The target is the ribonuclease P protein component from Anaerolineae.

Target sequence: MNRKFHLTQSRDFARVKSNHQTIHHSLVVMVYARNELDYSRAAIVASKKIGNAVIRNRARRRIRGCLSGLWVNIKPGWDFIFYARQRVVDAQFSEIQNAILHLLEEAGAL

Starting binder sequence: MSIREVIEKALKLERDKGIDAEVYVLDALIGRLSLSELIGILYYLSEVGDVSGKSDEEIDEIVEKALEIIQ

A model of the two together, with the target as the first chain:
């Protein structure tokens, strides 16, 4: 089964206002909304408080890795924004993945 | 508050009080912007970096550029 993981550019997201919601976690904030596609999409933003561009790129890559591991379990039809907070720098991979899993469960996206 | 006023307040609070302006903007504008606009603004604010020490004029310039992302 080939469910495509998309890191998407801002221009690819819906440009009309939609009913989107947010769930906060100390490591990551998740914005989510239904889309009209038969697959889900995600964007990852790193907080400026994380550090310079190199450090922020690393944080984004770590969150991408967590999402890649969870993607098969994520329901289709969702757009997500994952905002990495400063504390993510000091977190273990498993802590980030558990945070994202919790957020997805709370949103009903699993 | 207008979208301009939200972004301006967020940046001034970050400069003056150390709050996370990106989270403030996210929470205040979540139901008022499209996801495309929100991610664009968040990306821009991330690239601007630390606003401590910036003048009110410098903050205003950042706000104007952020608003260009909306249209």
């Amino acid at each position: 089964m080939n469910r495509k993981f998309h890191l998407t550019q801002s221009r690819d997201f819906a440009r009309v206002k939609s009913n989107h919601q947010t769930i906060h976690h100390s490591l990551v904030v998740m914005v989510y909304a239904r889309n009209e596609l038969d697959y889900s999409r995600a964007a990852i933003v790193a907080s400026k408080k994380i550090g310079n561009a190199v450090i922020r790129n690393r944080a984004r890559r770590r969150i991408r890795g967590c999402l890649s591991g969870l993607w098969v379990n994520i329901k289709p039809g969702w757009d997500f924004i994952f905002y990495a907070r400063q504390r993510v720098v000091d977190a273990q991979f498993s802590e980030i993945q558990n945070a994202i899993l919790h957020l997805l469960e709370e949103a009903g996206a699993l | 508050m207008s979208i301009r006023e939200v972004i301006e307040k967020a940046l001034k609070l970050e400069r003056d009080k150390g709050i996370d302006a990106e989270v403030y903007v996210l929470d205040a504008l979540i139901g008022r912007l499209s996801l495309s606009e929100l991610i664009g603004i968040l990306y821009y604010l991330s690239e601007v970096g630390d606003v401590s020490g910036k003048s009110d004029e410098e903050i205003d310039e950042i706000v104007e550029k952020a608003l260009e992302i909306i249209q």

All structures and outcomes described here are computed predictions about the interface, not measurements.

## Step 1: Positions 30 and 33

Mutating the binder's isoleucine 30 to leucine and leucine 33 to methionine is expected to weaken binding greatly. In the starting design, Ile30 rests against target His20 and Val31, and the backbone of Leu33 hydrogen-bonds to that same histidine. The variant has no reliable bound model, so it is unclear why such mild changes cost so much. The starting design remains the parent, the best design so far and the basis for the next step.

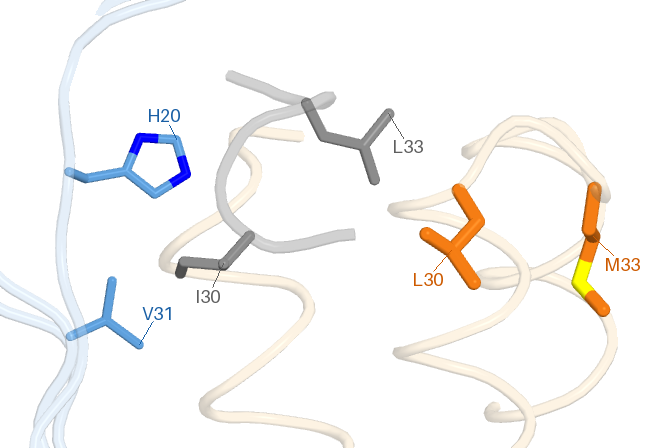
Isoleucine 30 to leucine and leucine 33 to methionine are overlaid on the parent's pose, with old side chains gray, new ones orange, and target His20 and Val31 blue. Here and below, any dashes link polar atoms that lie close in one sampled model; a bond that most other predictions lack is treated as absent in the text.

## Step 2: Positions 14, 22 and 34

With glutamate 14 changed to tryptophan, glutamate 22 to histidine and serine 34 to valine, affinity is estimated to be far lower than the parent's. The parent's Glu14 forms salt bridges with target Lys48 and Lys49, its Glu22 hydrogen-bonds to target Tyr83 and the Lys48 backbone, and its Ser34 touches target Arg15. The variant cannot be placed with confidence. Removing two acids beside a pair of lysines is a plausible cause.

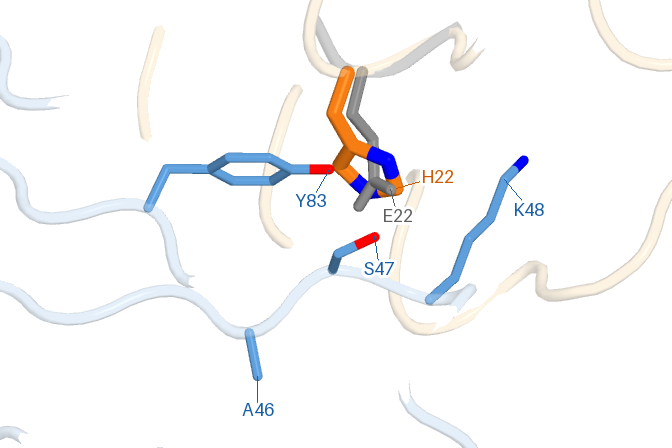
Glutamate 22 to histidine is overlaid on the parent's pose near target Lys48 and Tyr83.

## Step 3: Positions 23 and 35

Valine 23 to leucine and leucine 35 to methionine are evaluated together, and the predicted effect on binding is strongly favorable. Binder Leu23 keeps valine's contact with target Tyr83 and also reaches Val29. Binder Met35 retains target His20, Asp79 and Ile81, while exchanging Phe13 for Leu7, Val31 and Phe80. Both side chains are longer and still nonpolar, so they probably cover the target's strands more fully, though their contributions cannot be separated. Both are carried forward.

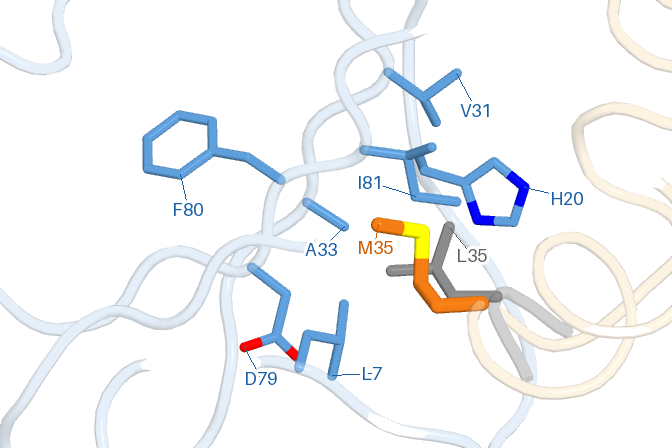
Leucine 35 to methionine is shown among target Leu7, His20, Val31, Asp79, Phe80 and Ile81.

## Step 4: Positions 23, 36 and 39

Next come leucine 23 to alanine, serine 36 to leucine and isoleucine 39 to phenylalanine; relative to the parent, predicted binding deteriorates sharply. Binder Ala23 loses target Val29 and only grazes Tyr83. Binder Leu36 meets target Leu7 instead of Phe13, while the bulkier Phe39 keeps target Ala43 and Ile81 and trades Leu7 for Thr8 and Val45. New salt bridges appear elsewhere, but binder Glu22 and Ser46 lose hydrogen bonds. The gains apparently fail to offset the losses.

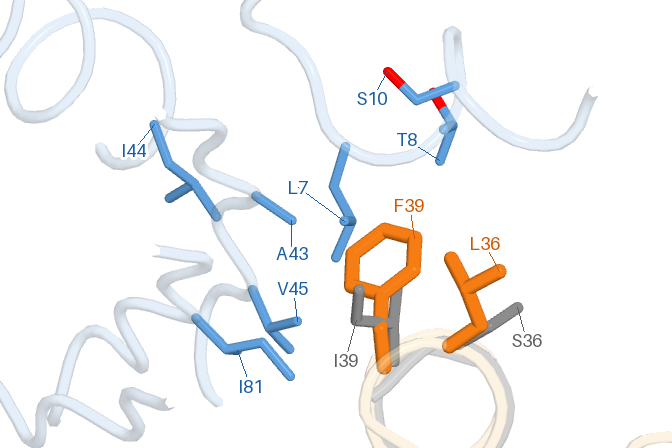
Isoleucine 39 to phenylalanine and serine 36 to leucine are shown with target Leu7, Thr8, Ala43, Val45 and Ile81.

## Step 5: Positions 20, 37 and 46

Were the binder to change aspartate 20 to glycine, glutamate 37 to aspartate and serine 46 to glycine, the predicted result would be better binding. Binder position 20 gives up target Lys49 and Tyr83, and position 37 has no stable contact before or after. Binder Gly46 replaces serine's hydrogen bonds to target Ala46 and Arg56 with a backbone-to-backbone bond to Lys48.

The binder also shifts, moving its Glu14 and Glu22 from target Lys48 to Lys49. The benefit may come from this resettling rather than from any one contact. This variant becomes the parent.

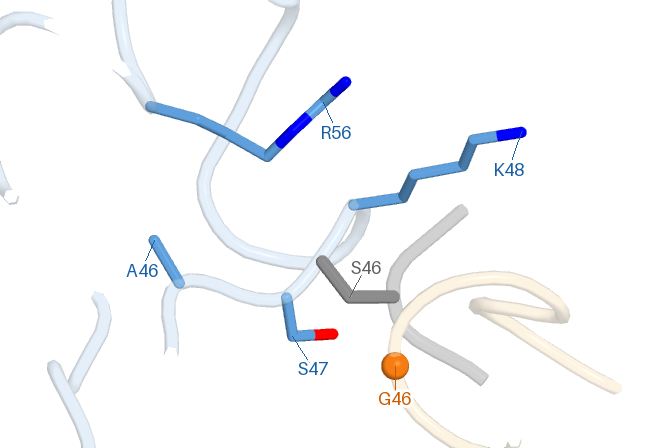
Serine 46 to glycine is shown beside target Ala46, Ser47, Lys48 and Arg56.

## Step 6: Positions 27, 38 and 49

Calculations indicate that aspartate 27 to serine, leucine 38 to alanine and glycine 49 to tyrosine strongly disfavor complex formation. The parent's Leu38 lies against target His20, while its Asp27 and Gly49 only skim the surface. No dependable pose emerges. Alanine may leave a gap, or tyrosine may crowd the loop facing target Lys48 and Lys49.

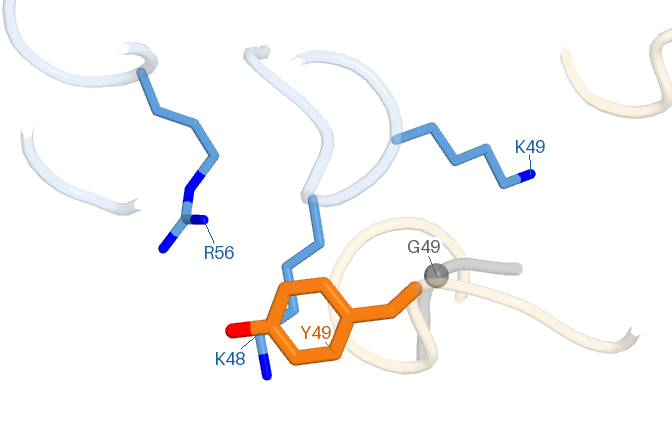
Glycine 49 to tyrosine is overlaid on the parent's pose near target Lys48, Lys49 and Arg56.

## Step 7: Positions 22, 26, 31 and 39

Changing glutamate 22 to proline, leucine 26 to serine, glycine 31 to threonine and isoleucine 39 to valine is expected to weaken binding severely. In the parent, Glu22 pairs with target Lys49, Leu26 covers target Val31, Gly31 makes a backbone hydrogen bond with target Ser18, and Ile39 sits among target Ser10, Phe13, Ala43 and Ile81. The variant's placement is uncertain, but it loses a charge and nonpolar bulk, and proline could distort the second helix.

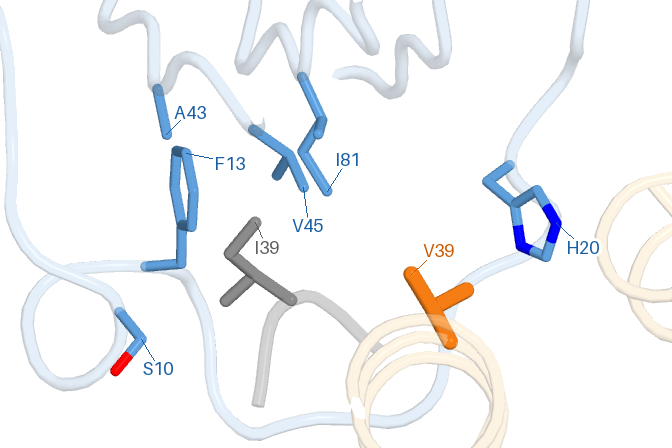
Isoleucine 39 to valine is overlaid on the parent's pose among target Ser10, Phe13, Ala43 and Ile81.

## Step 8: Positions 23, 32, 33 and 39

The variant with leucine 23 to glutamine, arginine 32 to lysine, leucine 33 to phenylalanine and isoleucine 39 to aspartate has an estimated affinity far below the parent's. Binder Arg32 and Leu33 lie by target Ser18 in the parent, while binder Leu23 and Ile39 cover largely nonpolar patches. Burying polar groups there, especially a charged aspartate, would strip them of water with little compensation. Without a trustworthy model of the complex, that remains an inference.

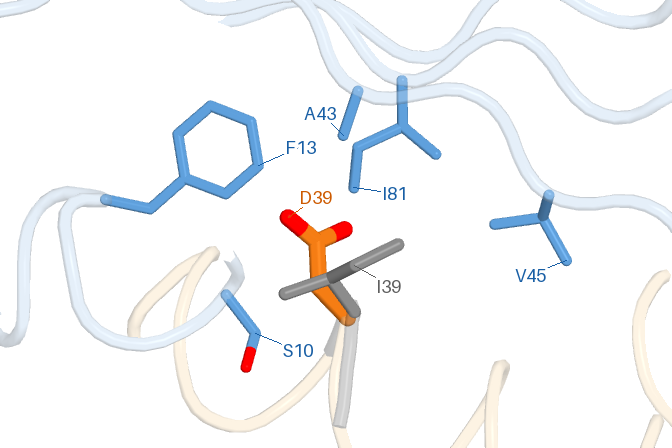
Isoleucine 39 to aspartate is overlaid on the parent's pose among target Phe13, Ala43, Val45 and Ile81.

## Step 9: Positions 22, 38 and 43

For glutamate 22 to aspartate, leucine 38 to isoleucine and tyrosine 43 to leucine, the computed verdict on binding is strongly unfavorable. The parent's Glu22 reaches target Ser47, Lys49 and Tyr83, its Leu38 meets target His20, and its Tyr43 lies on target Ser10 and Val45. No convincing complex is found. Charge is preserved, so reach and shape may be at issue: aspartate, for example, is one carbon shorter than glutamate.

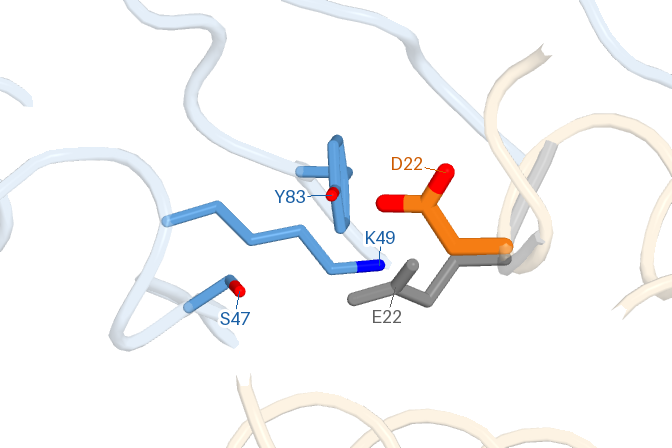
Glutamate 22 to aspartate is overlaid on the parent's pose near target Ser47, Lys49 and Tyr83.

## Step 10: Positions 20 and 37

Here the mutations are glycine 20 to glutamate and aspartate 37 to glutamate; relative to the parent, predicted binding stays about the same. Neither old residue has a lasting contact. Binder Glu20 now hydrogen-bonds to target Tyr83 and pairs with Arg85, and binder Glu37 pairs with target Arg15. However, the pose shifts back toward target Lys48 and sheds the salt bridges to Lys49, so gains and losses may cancel. The parent is kept.

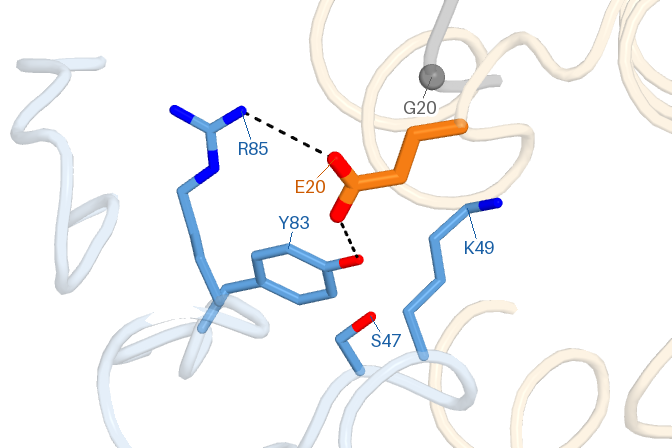
Glycine 20 to glutamate is shown with target Ser47, Lys49, Tyr83 and Arg85.

## Step 11: Positions 14, 32, 34 and 35

Were the binder to change glutamate 14 to glutamine, arginine 32 to lysine, serine 34 to asparagine and methionine 35 to isoleucine, a large loss of binding would be expected. The parent's Glu14 pairs with target Lys49, its Ser34 touches target Arg15 and Val16, and its Met35 nestles among target residues including Phe13, Val31 and Ile81. The new contacts are unresolved, but glutamine cannot form a salt bridge, and branched isoleucine may fit poorly where methionine bends into place.

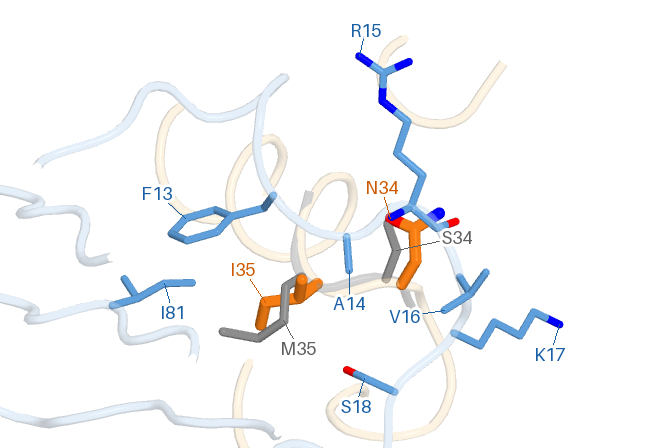
Methionine 35 to isoleucine and serine 34 to asparagine are overlaid on the parent's pose near target Phe13, Arg15, Val16 and Ile81.

## Step 12: Positions 30, 38 and 42

Calculations indicate that isoleucine 30 to valine, leucine 38 to methionine and leucine 42 to methionine heavily disfavor the complex. Binder Val30 still touches target His20, Met38 moves from target His20 to Ile81, and Met42 keeps target Val45 while swapping Ile81 for Tyr83. Binder Glu14 and Glu22 also turn from target Lys49 toward Lys48. These modest exchanges do not explain so large a drop.

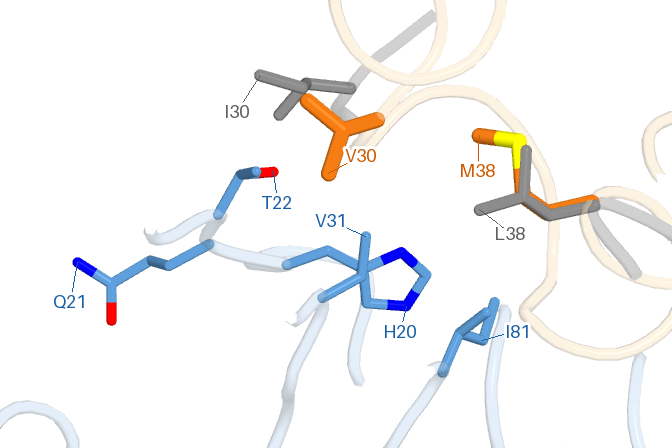
Isoleucine 30 to valine and leucine 38 to methionine are shown near target His20, Val31 and Ile81, with the parent overlaid on the new pose.

## Step 13: Positions 23, 27, 33 and 38

Mutating leucine 23 to tryptophan, aspartate 27 to tyrosine, leucine 33 to aspartate and leucine 38 to asparagine is expected to weaken binding drastically. The parent's Leu23 fits against target Val29 and Tyr83, with binder Asp27 close to target Thr22 and His24. Two large rings may overfill that space, while the other mutations turn leucines polar near target Ser18 and His20. The modelled pose is too uncertain to distinguish these causes.

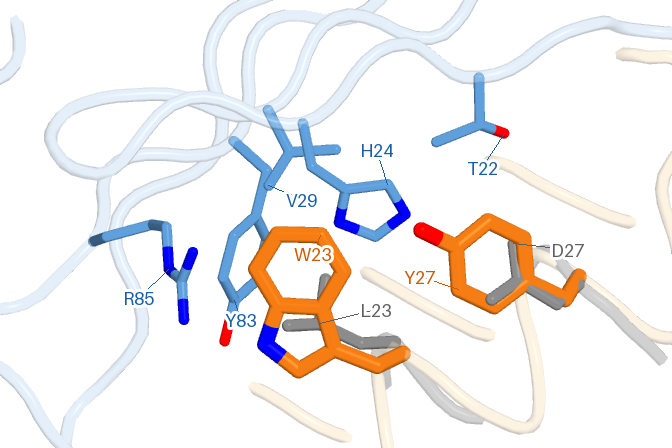
Leucine 23 to tryptophan and aspartate 27 to tyrosine are overlaid on the parent's pose near target Thr22, His24, Val29 and Tyr83.

## Step 14: Positions 38, 49 and 50

With leucine 38 changed to proline, glycine 49 to leucine and aspartate 50 to glutamate, estimated affinity falls far below the parent's. Binder Gly49 and Asp50 only brush target Lys49 in the parent, whereas binder Leu38 contacts target His20 from the third helix. No reliable pose results. Proline lacks a backbone hydrogen-bond donor and may disturb this helix, which also carries Met35 and Ile39.

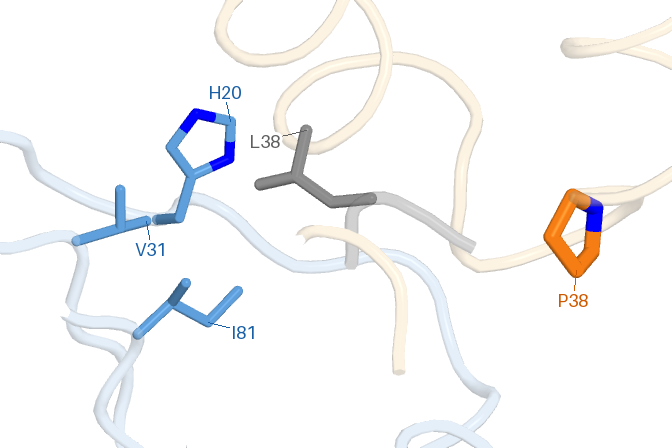
Leucine 38 to proline is overlaid on the parent's pose near target His20, Val31 and Ile81.

## Step 15: Positions 27, 31, 34 and 46

Aspartate 27 to tyrosine, glycine 31 to threonine, serine 34 to glutamate and glycine 46 to histidine are assessed together, and the prediction for binding is highly unfavorable. The parent's Gly31 and Gly46 hydrogen-bond to the backbones of target Ser18 and Lys48, respectively. Such close approaches may leave little room for threonine or histidine, although the variant yields no credible structure to check this against.

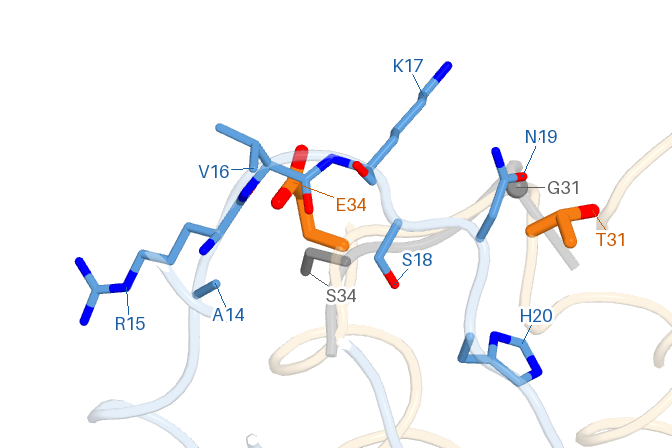
Serine 34 to glutamate and glycine 31 to threonine are overlaid on the parent's pose along target Ala14 through His20.

## Step 16: Positions 20, 21, 32 and 46

This step combines glycine 20 to glutamate, alanine 21 to glycine, arginine 32 to lysine and glycine 46 to serine; relative to the parent, predicted binding improves. Binder Glu20 gains a hydrogen bond to target Tyr83 and a salt bridge to Arg85, and the Lys32 backbone bonds to target Lys17, which arginine scarcely touches. Binder Gly21 loses a faint contact, and Ser46 gives up glycine's backbone bond to target Lys48. Binder Glu14 switches from target Lys49 to Lys48.

Glu20 makes the same polar contacts in step 10 without a net gain, so it cannot take the credit alone. All four mutations are kept.

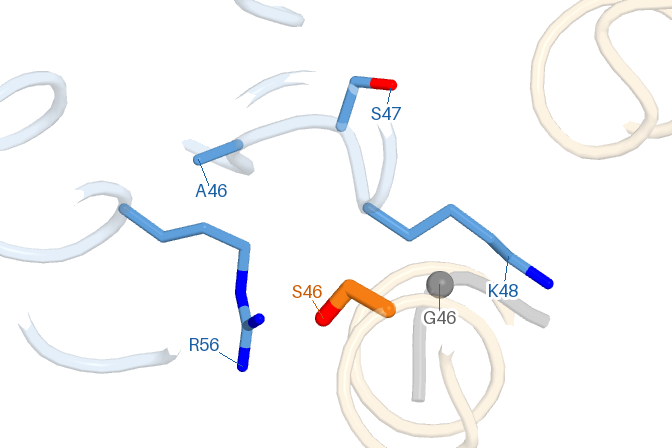
Glycine 46 to serine is shown beside target Ala46, Ser47, Lys48 and Arg56.

## Step 17: Positions 22, 30 and 35

Were the binder to change glutamate 22 to glutamine, isoleucine 30 to serine and methionine 35 to serine, the modelled result would be a major loss of binding. The parent's Glu22 hydrogen-bonds to target Ser47, Tyr83 and the Lys48 backbone. Its Ile30 and Met35 both cover target His20 and Val31, with the methionine extending to target Phe13, Asp79 and Ile81. The variant has no well-defined pose, and two small polar serines probably cannot replace that packing.

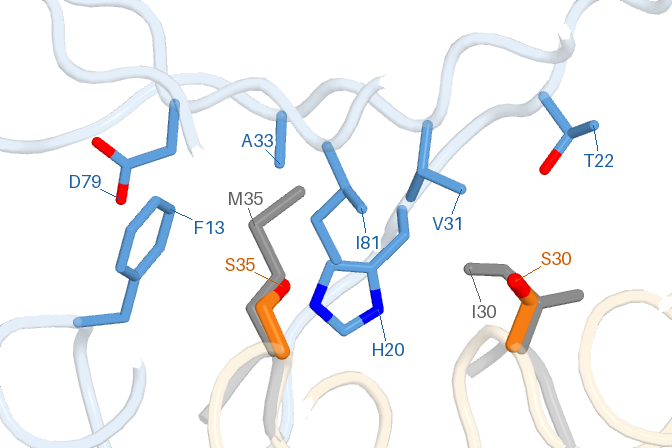
Methionine 35 to serine and isoleucine 30 to serine are overlaid on the parent's pose among target Phe13, His20, Val31 and Ile81.

## The resulting design

The best design comes from step 16 and is predicted to bind far better than the start. It differs from the starting binder by Glu20, Gly21, Leu23, Lys32, Met35 and Asp37, with position 46 back at serine.

Final binder sequence: MSIREVIEKALKLERDKGIEGELYVLDALIGKLSMSDLIGILYYLSEVGDVSGKSDEEIDEIVEKALEIIQ

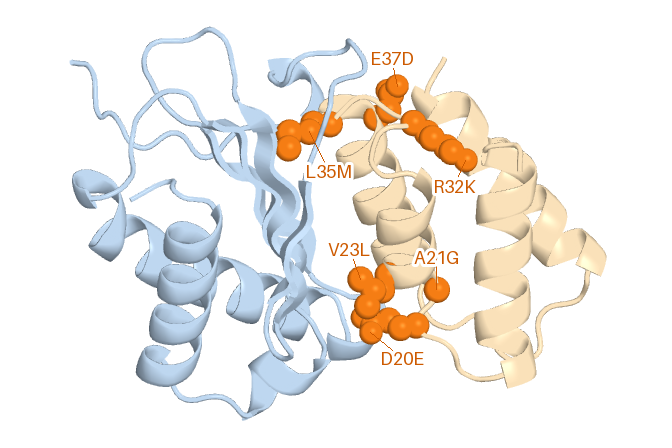
The final complex shows the target in pale blue and the binder in pale orange, with side chains that differ from the start as orange spheres.

The predictions favor a binder that lays medium-sized nonpolar side chains across the target's strands. Met35 sits among target Phe13, His20, Val31 and Ile81, Ile39 meets target Ala43 and Ile81, and Leu23 covers target Val29. Binder Leu26, Ile30, Leu38, Leu42 and Tyr43 complete this surface. The one large predicted gain comes from slightly lengthening positions 23 and 35 together.

Around that core, the favored design sets acids against the target's basic residues: Glu14 with target Lys48, Glu20 with target Arg85 and Glu47 with target Arg56. It keeps Glu22 for hydrogen bonds to target Ser47, Lys48 and Tyr83, along with glycine at binder positions 31 and 49 and a small residue at 46. Extra salt bridges do not guarantee a gain.

The predictions argue against small or polar replacements in the core, loss of glutamate at binder position 14 or 22, proline in the contacting helices, and new bulky rings at the interface. Even conservative swaps at binder positions 30 and 38 appear only in much poorer variants. Because every step changes several residues, these preferences describe combinations more firmly than any single mutation.